Researcher: The target is an acylphosphatase from a Lentisphaerota bacterium, and the binder is a nanobody.

Target: MSPKNNVRREVYFSGQVQGVGFRYTVMRLAANREVTGFVRNLPDGRVQMIAEGASGEIDRLLDGIRDAMGGYVQDEETTEASATGEFLTFGVR

Starting design: QVQLQESGGGLVQSGGSLRLSCAASRNISDFLIMGWYRQAPGNQRELVASIWLGGFTRYVDSVKGRFTISRDIAENTVYLQMNSLNPEDTAVYYCKGTALEGYEIEDYWGKGTQVTVSS

Co-folded model of the target and the binder:
């Protein structure tokens, strides 16, 4: 595990994902992971998460989200790039 | 009602050290992420350091190696140890905590403590 090989994942969740405590759940799970970024509701009804960290940390965060909220999620779309390093916290927007 | 209160600010010479404390009026583990922010006159409030419930930390580049954020769960307190201070560190320092309230996410701020570094 190398912190210097951090990635950035932009994850879009579709389905019945707004108004069901999705962002609350993401924030709760992120508090115990070494990830930075944010989660927000989009006007089109999706939830967007941008997460930066080691690939394994983001994988474990996503696993937790799926375990807790998977019944509400119809689709997950992910784009991966190198981390920008722009985030110093994890928040809700 | 005050949930976070800072102390430990003051006047210090360049090169000196200060330790800021942020006392919580509730179990500090209720805060998912806590942080120290600072605001110099004429500037926007900026994040200085963050600490996750899980113990991970992040720092703005200008303080790396000089400042350390930490917490003492038993004392319900978050600290900012500030070493090798310079005049550019002069600011009001604020503690922030993000907590879950029912199914809502709330940010709490302290009132701030002044740090002044003289040359």
């Amino acid at each position: 595990m190398s912190p210097k090989n951090n990635v950035r994942r932009e994850v879009y969740f579709s389905g019945q994902v707004q108004g069901v405590g999705f962002r609350y759940t993401v924030m709760r799970l992120a508090a115990n992971r070494e990830v930075t970024g944010f989660v927000r509701n989009l006007p089109d009804g999706r939830v967007q998460m941008i997460a930066e960290g080691a690939s394994g940390e983001i994988d474990r965060l996503l696993d937790g989200i799926r375990d807790a909220m998977g019944g509400y999620v119809q689709d997950e779309e992910t784009t991966e790039a190198s981390a920008t390093g722009e985030f110093l916290t994890f928040g809700v927007r | 009602q005050v949930q976070l209160q800072e102390s430990g600010g003051g006047l210090v010479q360049s090169g000196g050290s200060l330790r800021l404390s942020c006392a919580a009026s509730r179990n500090i583990s209720d805060f998912l992420i806590m942080g120290w922010y600072r605001q110099a006159p004429g500037n926007q409030r900026e994040l200085v350091a963050s600490i996750w419930l899980g113990g991970f930390t992040r720092y703005v580049d200008s303080v790396k190696g000089r400042f350390t954020i930490s917490r003492d769960i038993a004392e319900n307190t978050v600290y900012l140890q500030m070493n090798s201070l310079n005049p550019e560190d002069t600011a009001v320092y604020y503690c922030k905590g993000t907590a879950l309230e029912g199914y809502e996410i709330e940010d709490y701020w302290g009132k701030g403590t002044q740090v002044t570094v003289s040359s």

How does it sit?

Modeller: Every structure and outcome here is a computed prediction, not a measurement. Numbering runs sequentially along each chain, without an antibody scheme. The binder's CDR1 and CDR3 cover a target helix bearing Tyr24, Met27, Arg28 and Ala31. CDR2 meets that helix's end and target residues 33 to 36, while framework residues Leu47 and Val60 rest on target Leu88. This design is our first reference.

Researcher: In CDR3, Ile105 lies against target Tyr24, Met27 and Val92. Would you expect valine in place of Ile105 to loosen the hold?

Modeller: Yes, the predicted hold loosens greatly, and no reliable pose emerges. Valine is one carbon shorter and may underfill this hydrophobic patch.

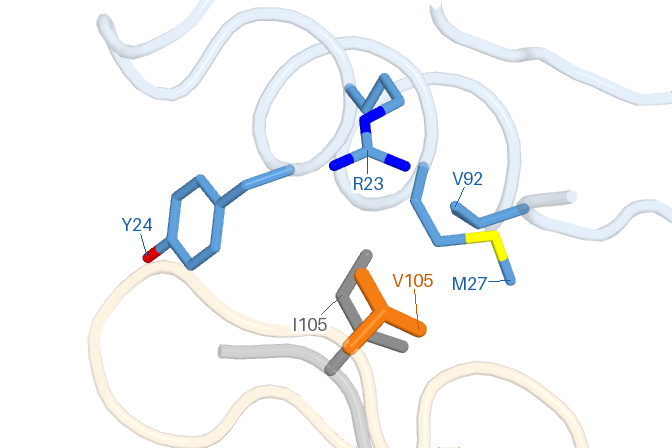
Valine in place of Ile105 near target Tyr24, Met27 and Val92, with the old side chain gray, the new orange and target residues blue. Each close-up shows one of several predicted models, with close polar atoms joined by dashes; the discussion ignores those that don't recur across predictions.

Researcher: Glu106 in CDR3 has no lasting target contact. Any binding penalty from tyrosine in place of Glu106?

Modeller: None; it's a predicted bonus, and this variant becomes the reference. The tyrosine makes no lasting contact either, and binder Ile33 loses target Met27, so contacts don't explain the gain.

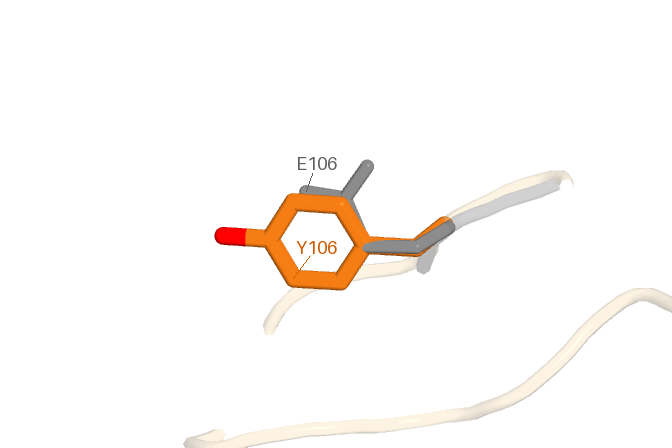
Tyrosine in place of Glu106, with no target residue close enough to draw.

Researcher: Tyr103 in CDR3 rests on target Tyr24. How does asparagine in place of Tyr103 rate for affinity?

Modeller: Negative, by prediction, so the reference stays. Asparagine only grazes Tyr24, probably offering less surface than an aromatic ring.

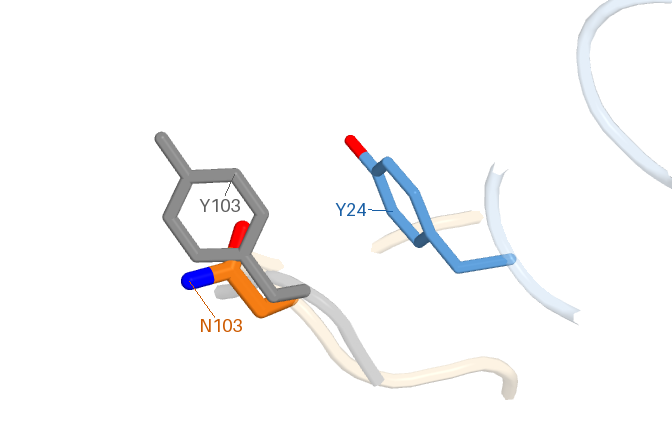
Asparagine in place of Tyr103, beside target Tyr24.

Researcher: Now that asparagine comes with two CDR2 substitutions: serine in place of Gly54, whose backbone hydrogen-bonds to target Ala31, and lysine in place of Arg58, which salt-bridges target Glu34 and touches Leu88. Weaker grip or stronger?

Modeller: Stronger in the prediction, and all three carry forward. Ser54 keeps the backbone bond and adds contact with target Asn32. Lys58 gives up the salt bridge and lies on target Thr36 and Leu88. Binder Leu53 gains a backbone bond to Ala31. Since the asparagine hurt alone, the CDR2 pair presumably compensates, though their shares are unknown.

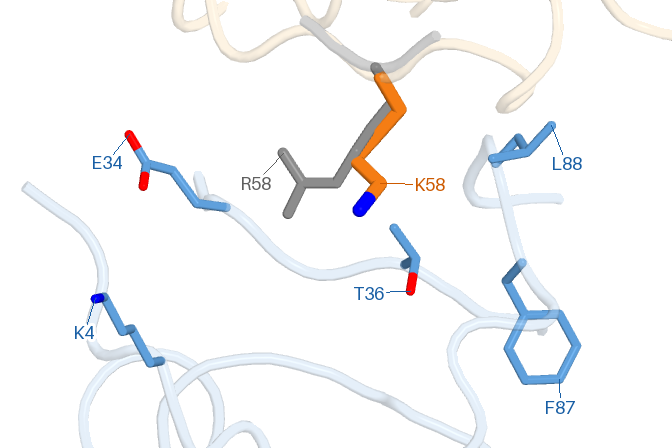
Lysine in place of Arg58, near target Glu34, Thr36 and Leu88.

Researcher: Next come threonine in place of Ile33, asparagine in place of Trp52, glutamine in place of Leu53 and glutamate in place of Asp107. On the target, Ile33 touches Met27 and Phe90; Trp52 touches Ala31, Thr36 and Thr89 and bonds to Val35's backbone; Leu53 meets Ala31; Asp107 has no steady partner. Would you expect a looser hold?

Modeller: No, the modelled hold tightens, making this the reference. Asn52 hydrogen-bonds to the backbone of target Ala31 and Arg33, and Gln53 adds a bond to target Asn32. Thr33 only brushes the target, Glu107 stays free, and binder Gly102 gains a backbone bond to target Arg28. Amides plausibly suit the exposed backbone at a helix end, but no substitution is isolated.

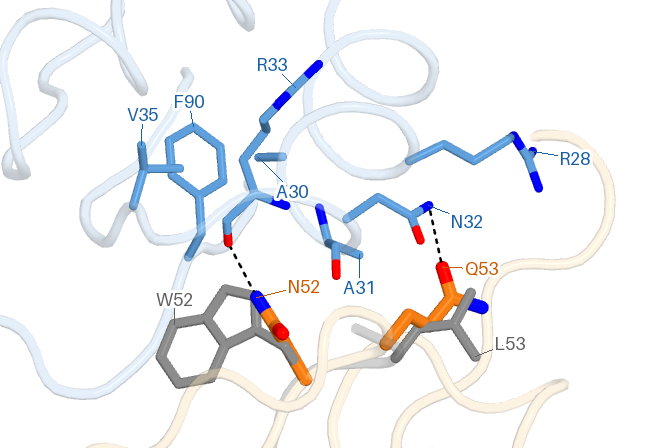
Asparagine in place of Trp52 and glutamine in place of Leu53, near target Ala31, Asn32 and Arg33.

Researcher: Take lysine in place of Asn52, leucine in place of Gln53, alanine in place of Ser54 and arginine in place of Lys58. The first three hold the helix end, and Lys58 touches target Thr36 and Leu88. Any penalty?

Modeller: Yes, a large predicted penalty, with no dependable pose. Losing the amides' hydrogen bonds could be responsible, but four changes confound it.

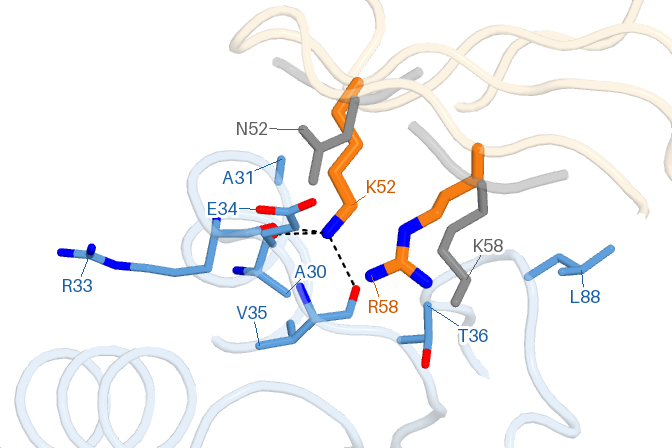
Lysine in place of Asn52 and arginine in place of Lys58, near target Ala31, Glu34 and Leu88.

Researcher: Rate arginine in place of Asn52, leucine in place of Gln53, glycine in place of Ser54 and tyrosine in place of Asn103. That covers the same helix-end trio and a residue now touching target Tyr24.

Modeller: Strongly negative for predicted affinity, and the pose is uncertain. The other three restore starting residues, so suspicion falls on Arg52, perhaps too long for asparagine's backbone bonds.

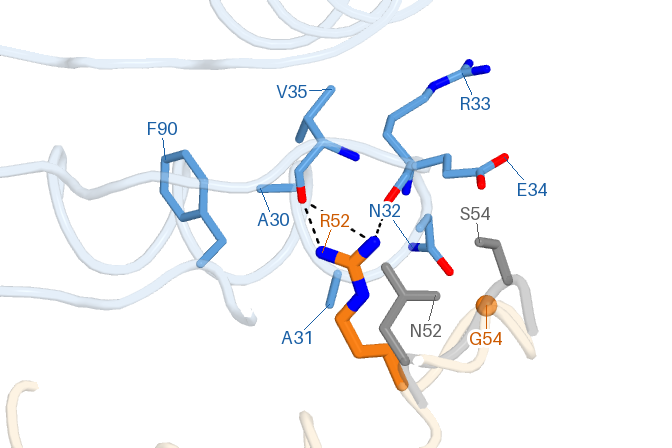
Arginine in place of Asn52 and glycine in place of Ser54, near target Ala31, Asn32 and Arg33.

Researcher: Consider methionine in place of Leu32, leucine in place of Phe56 and serine in place of Gly102. On the target, Leu32 touches Met27 and Ala31, Phe56 touches Glu34 and Val35, and Gly102 bonds to Arg28. Does the grip weaken or strengthen?

Modeller: It is predicted to weaken sharply, without a trustworthy pose. Altered packing or lost glycine flexibility might each contribute.

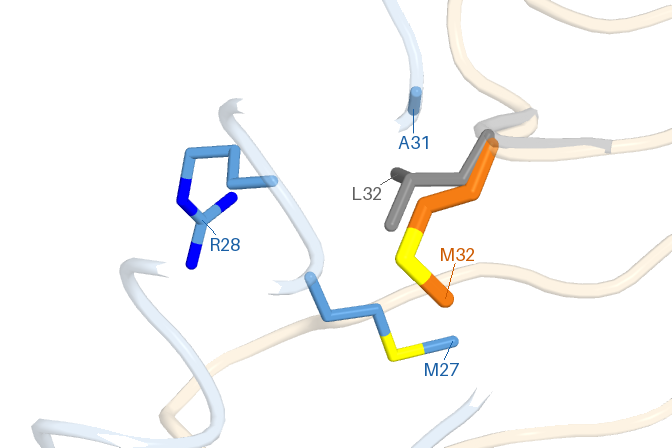
Methionine in place of Leu32, overlaid on the reference pose near target Met27, Arg28 and Ala31.

Researcher: What about valine in place of Asn52, threonine in place of Ser54, asparagine in place of Tyr59 and phenylalanine in place of Gly102? Those positions meet the helix end, graze target Leu88 and bond to target Arg28. A looser hold?

Modeller: Yes, far looser as modelled, with no settled pose. Valine's side chain cannot hydrogen-bond and phenylalanine may crowd CDR3, but neither is tested alone.

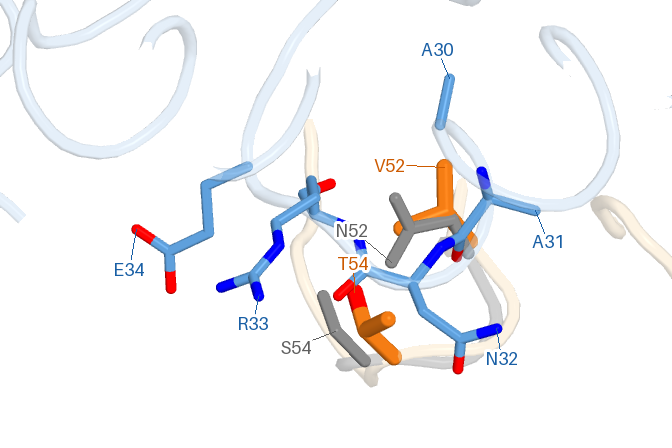
Valine in place of Asn52 and threonine in place of Ser54, overlaid on the reference pose near target Ala31 and Asn32.

Researcher: Ser50 bonds to target Leu88's backbone, Leu100 covers target Tyr24, Met27 and Arg28, and Asn103 touches Tyr24. Any penalty from histidine in place of Ser50, aspartate in place of Leu100 and histidine in place of Asn103?

Modeller: Yes, a heavy computed penalty. His50 trades the bond for contact with target Thr89, and His103 only skims Tyr24. Asp100 salt-bridges Arg28, which apparently cannot offset the lost packing and hydrogen bond.

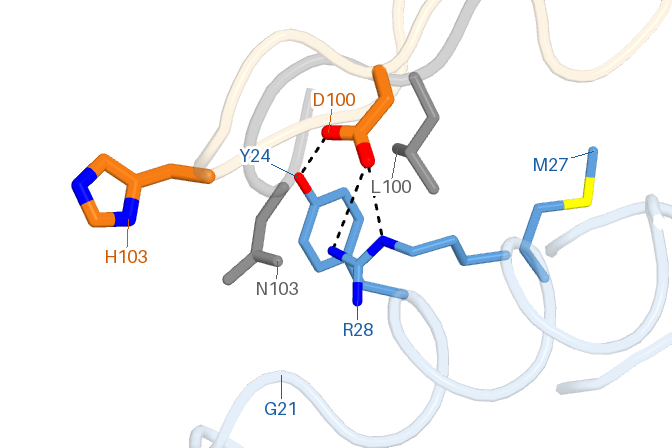
Aspartate in place of Leu100 and histidine in place of Asn103, near target Tyr24, Met27 and Arg28.

Researcher: Rate tryptophan in place of Leu100 alone, at that same helix patch.

Modeller: Very negative in the prediction. Trp100 lies on target Arg23 and Tyr24, leaving Met27 and Arg28. Binder Asn103 and Ile105 lose Tyr24, and Gly102 loses its bond. The ring seems too large for leucine's niche.

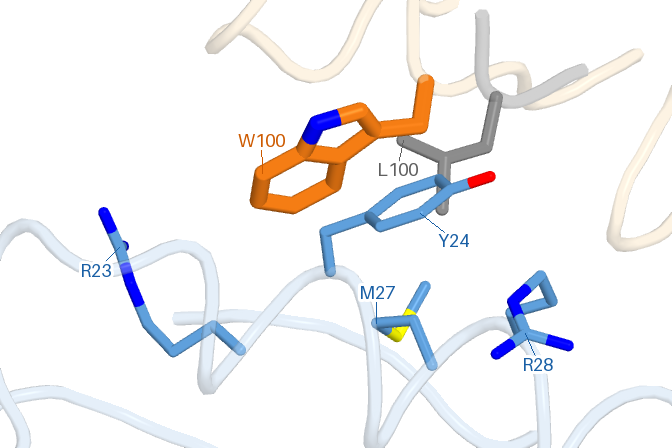
Tryptophan in place of Leu100, near target Arg23, Tyr24, Met27 and Arg28.

Researcher: Next are lysine in place of Leu32, proline in place of Gly102, glycine in place of Asn103 and tyrosine in place of Ile105. Together the old residues touch target Tyr24, Met27, Arg28 and Ala31. Weaker or stronger?

Modeller: Much weaker, the prediction says, with no credible pose. A charge on the hydrophobic patch or a reshaped CDR3 could explain it.

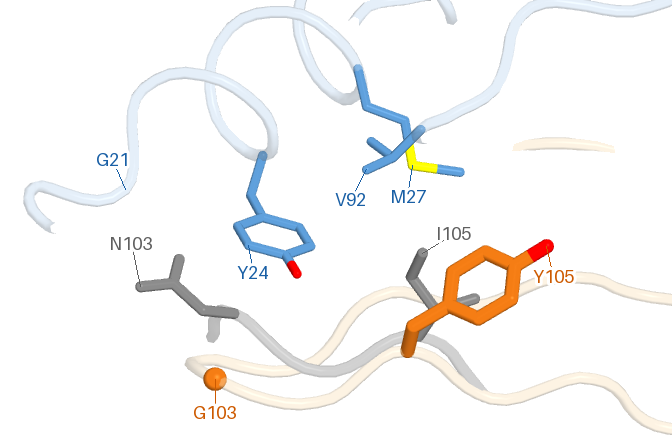
Tyrosine in place of Ile105 and glycine in place of Asn103, overlaid on the reference pose near target Tyr24, Met27 and Val92.

Researcher: Would tryptophan in place of Phe56, which lies on target Glu34 and Val35, loosen the hold?

Modeller: Yes, the expected hold is much looser. Trp56 keeps both contacts and adds target Thr36, but binder Leu100 loses target Met27 and Gly102 its bond. The bigger ring may shift the whole binder.

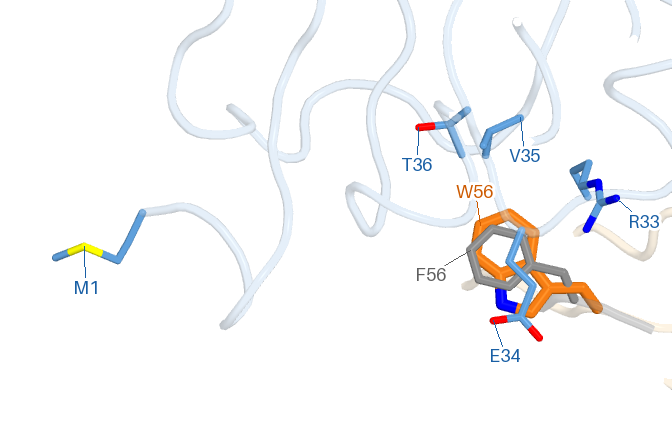
Tryptophan in place of Phe56, near target Glu34, Val35 and Thr36.

Researcher: Any penalty from arginine in place of Thr33, isoleucine in place of Phe56 and aspartate in place of Asn103? The old residues respectively brush target Thr89, cover Glu34 and Val35, and touch Tyr24.

Modeller: Yes, a steep predicted one, and no pose is convincing. Two new charges and a lost ring are inseparable suspects.

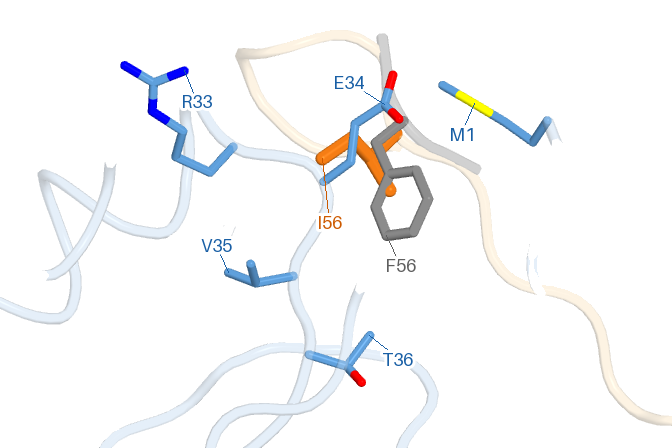
Isoleucine in place of Phe56, overlaid on the reference pose near target Glu34 and Val35.

Researcher: Ser54 bonds to target Ala31 and touches Asn32. How does tyrosine in place of Ser54 rate?

Modeller: Strongly negative for computed affinity, with the pose unresolved. A large ring probably doesn't fit this close to the helix end.

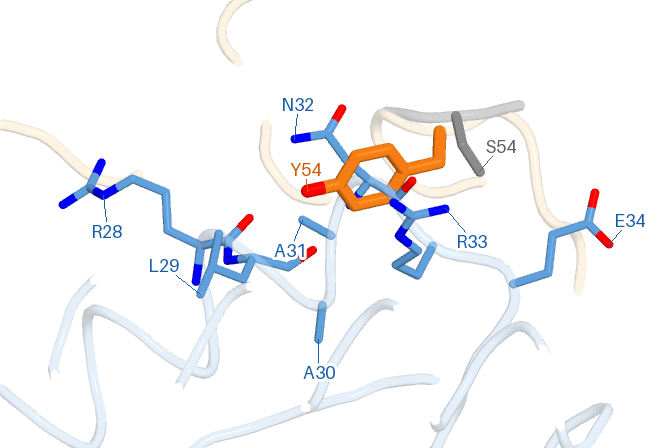
Tyrosine in place of Ser54, overlaid on the reference pose near target Ala31 and Asn32.

Researcher: Thr98 in CDR3 just grazes target Met27. Does histidine in place of Thr98 weaken or strengthen the grip?

Modeller: It greatly weakens the predicted grip. His98 presses on Met27, but binder Leu100 loses that contact, Gly102 its bond, and Gln53 its packing on target Ala31. The histidine seemingly displaces better contacts.

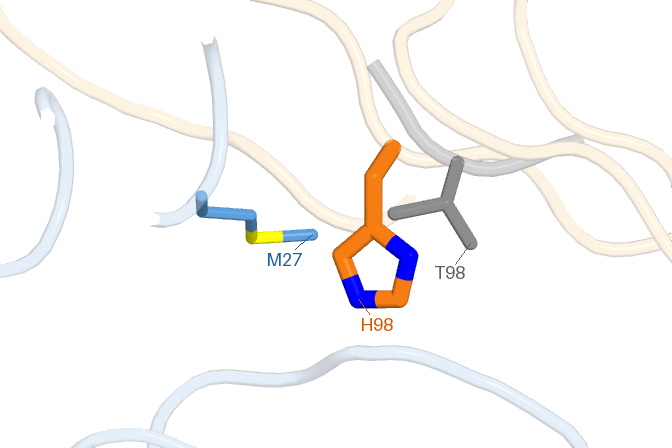
Histidine in place of Thr98, beside target Met27.

Researcher: Which design is best overall?

Modeller: The reference carrying Thr33, Asn52, Gln53, Ser54, Lys58, Asn103, Tyr106 and Glu107. It is predicted to bind far better than the start, with a confidently modelled interface.

Final design: QVQLQESGGGLVQSGGSLRLSCAASRNISDFLTMGWYRQAPGNQRELVASINQSGFTKYVDSVKGRFTISRDIAENTVYLQMNSLNPEDTAVYYCKGTALEGNEIYEYWGKGTQVTVSS

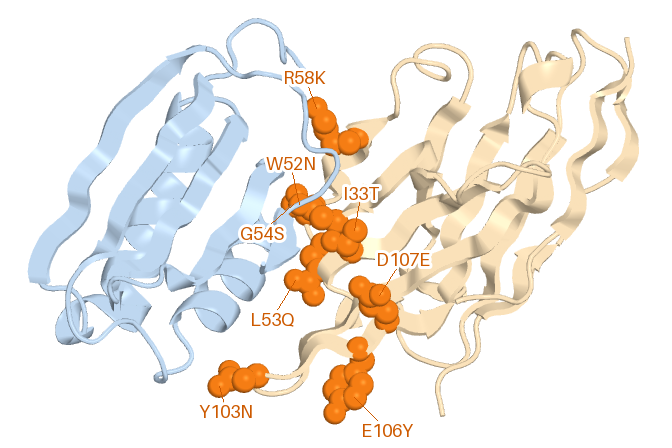
The final complex, target pale blue and binder pale orange, with side chains that differ from the start as orange spheres.

Researcher: What does this target want from a binder?

Modeller: The predictions favor medium-sized hydrophobic side chains over the target's Tyr24, Met27 and Ala31 patch: binder Leu32, Leu100 and Ile105, with Gly102 bonding to target Arg28. In the one isolated comparison, position 103 prefers tyrosine to asparagine. At the helix end they favor polar Asn52, Gln53 and small Ser54, though the evidence comes mostly from combined substitutions. Binder Phe56 covers target Glu34 and Val35, while Leu47, Ser50 and Lys58 hold target Leu88.

They argue against shortening Ile105 or adding bulk at 54, 56, 98 or 100 and, less certainly, against long cations at 52 or replacing Gly102. An extra contact or salt bridge appears to be worth little if existing packing is lost.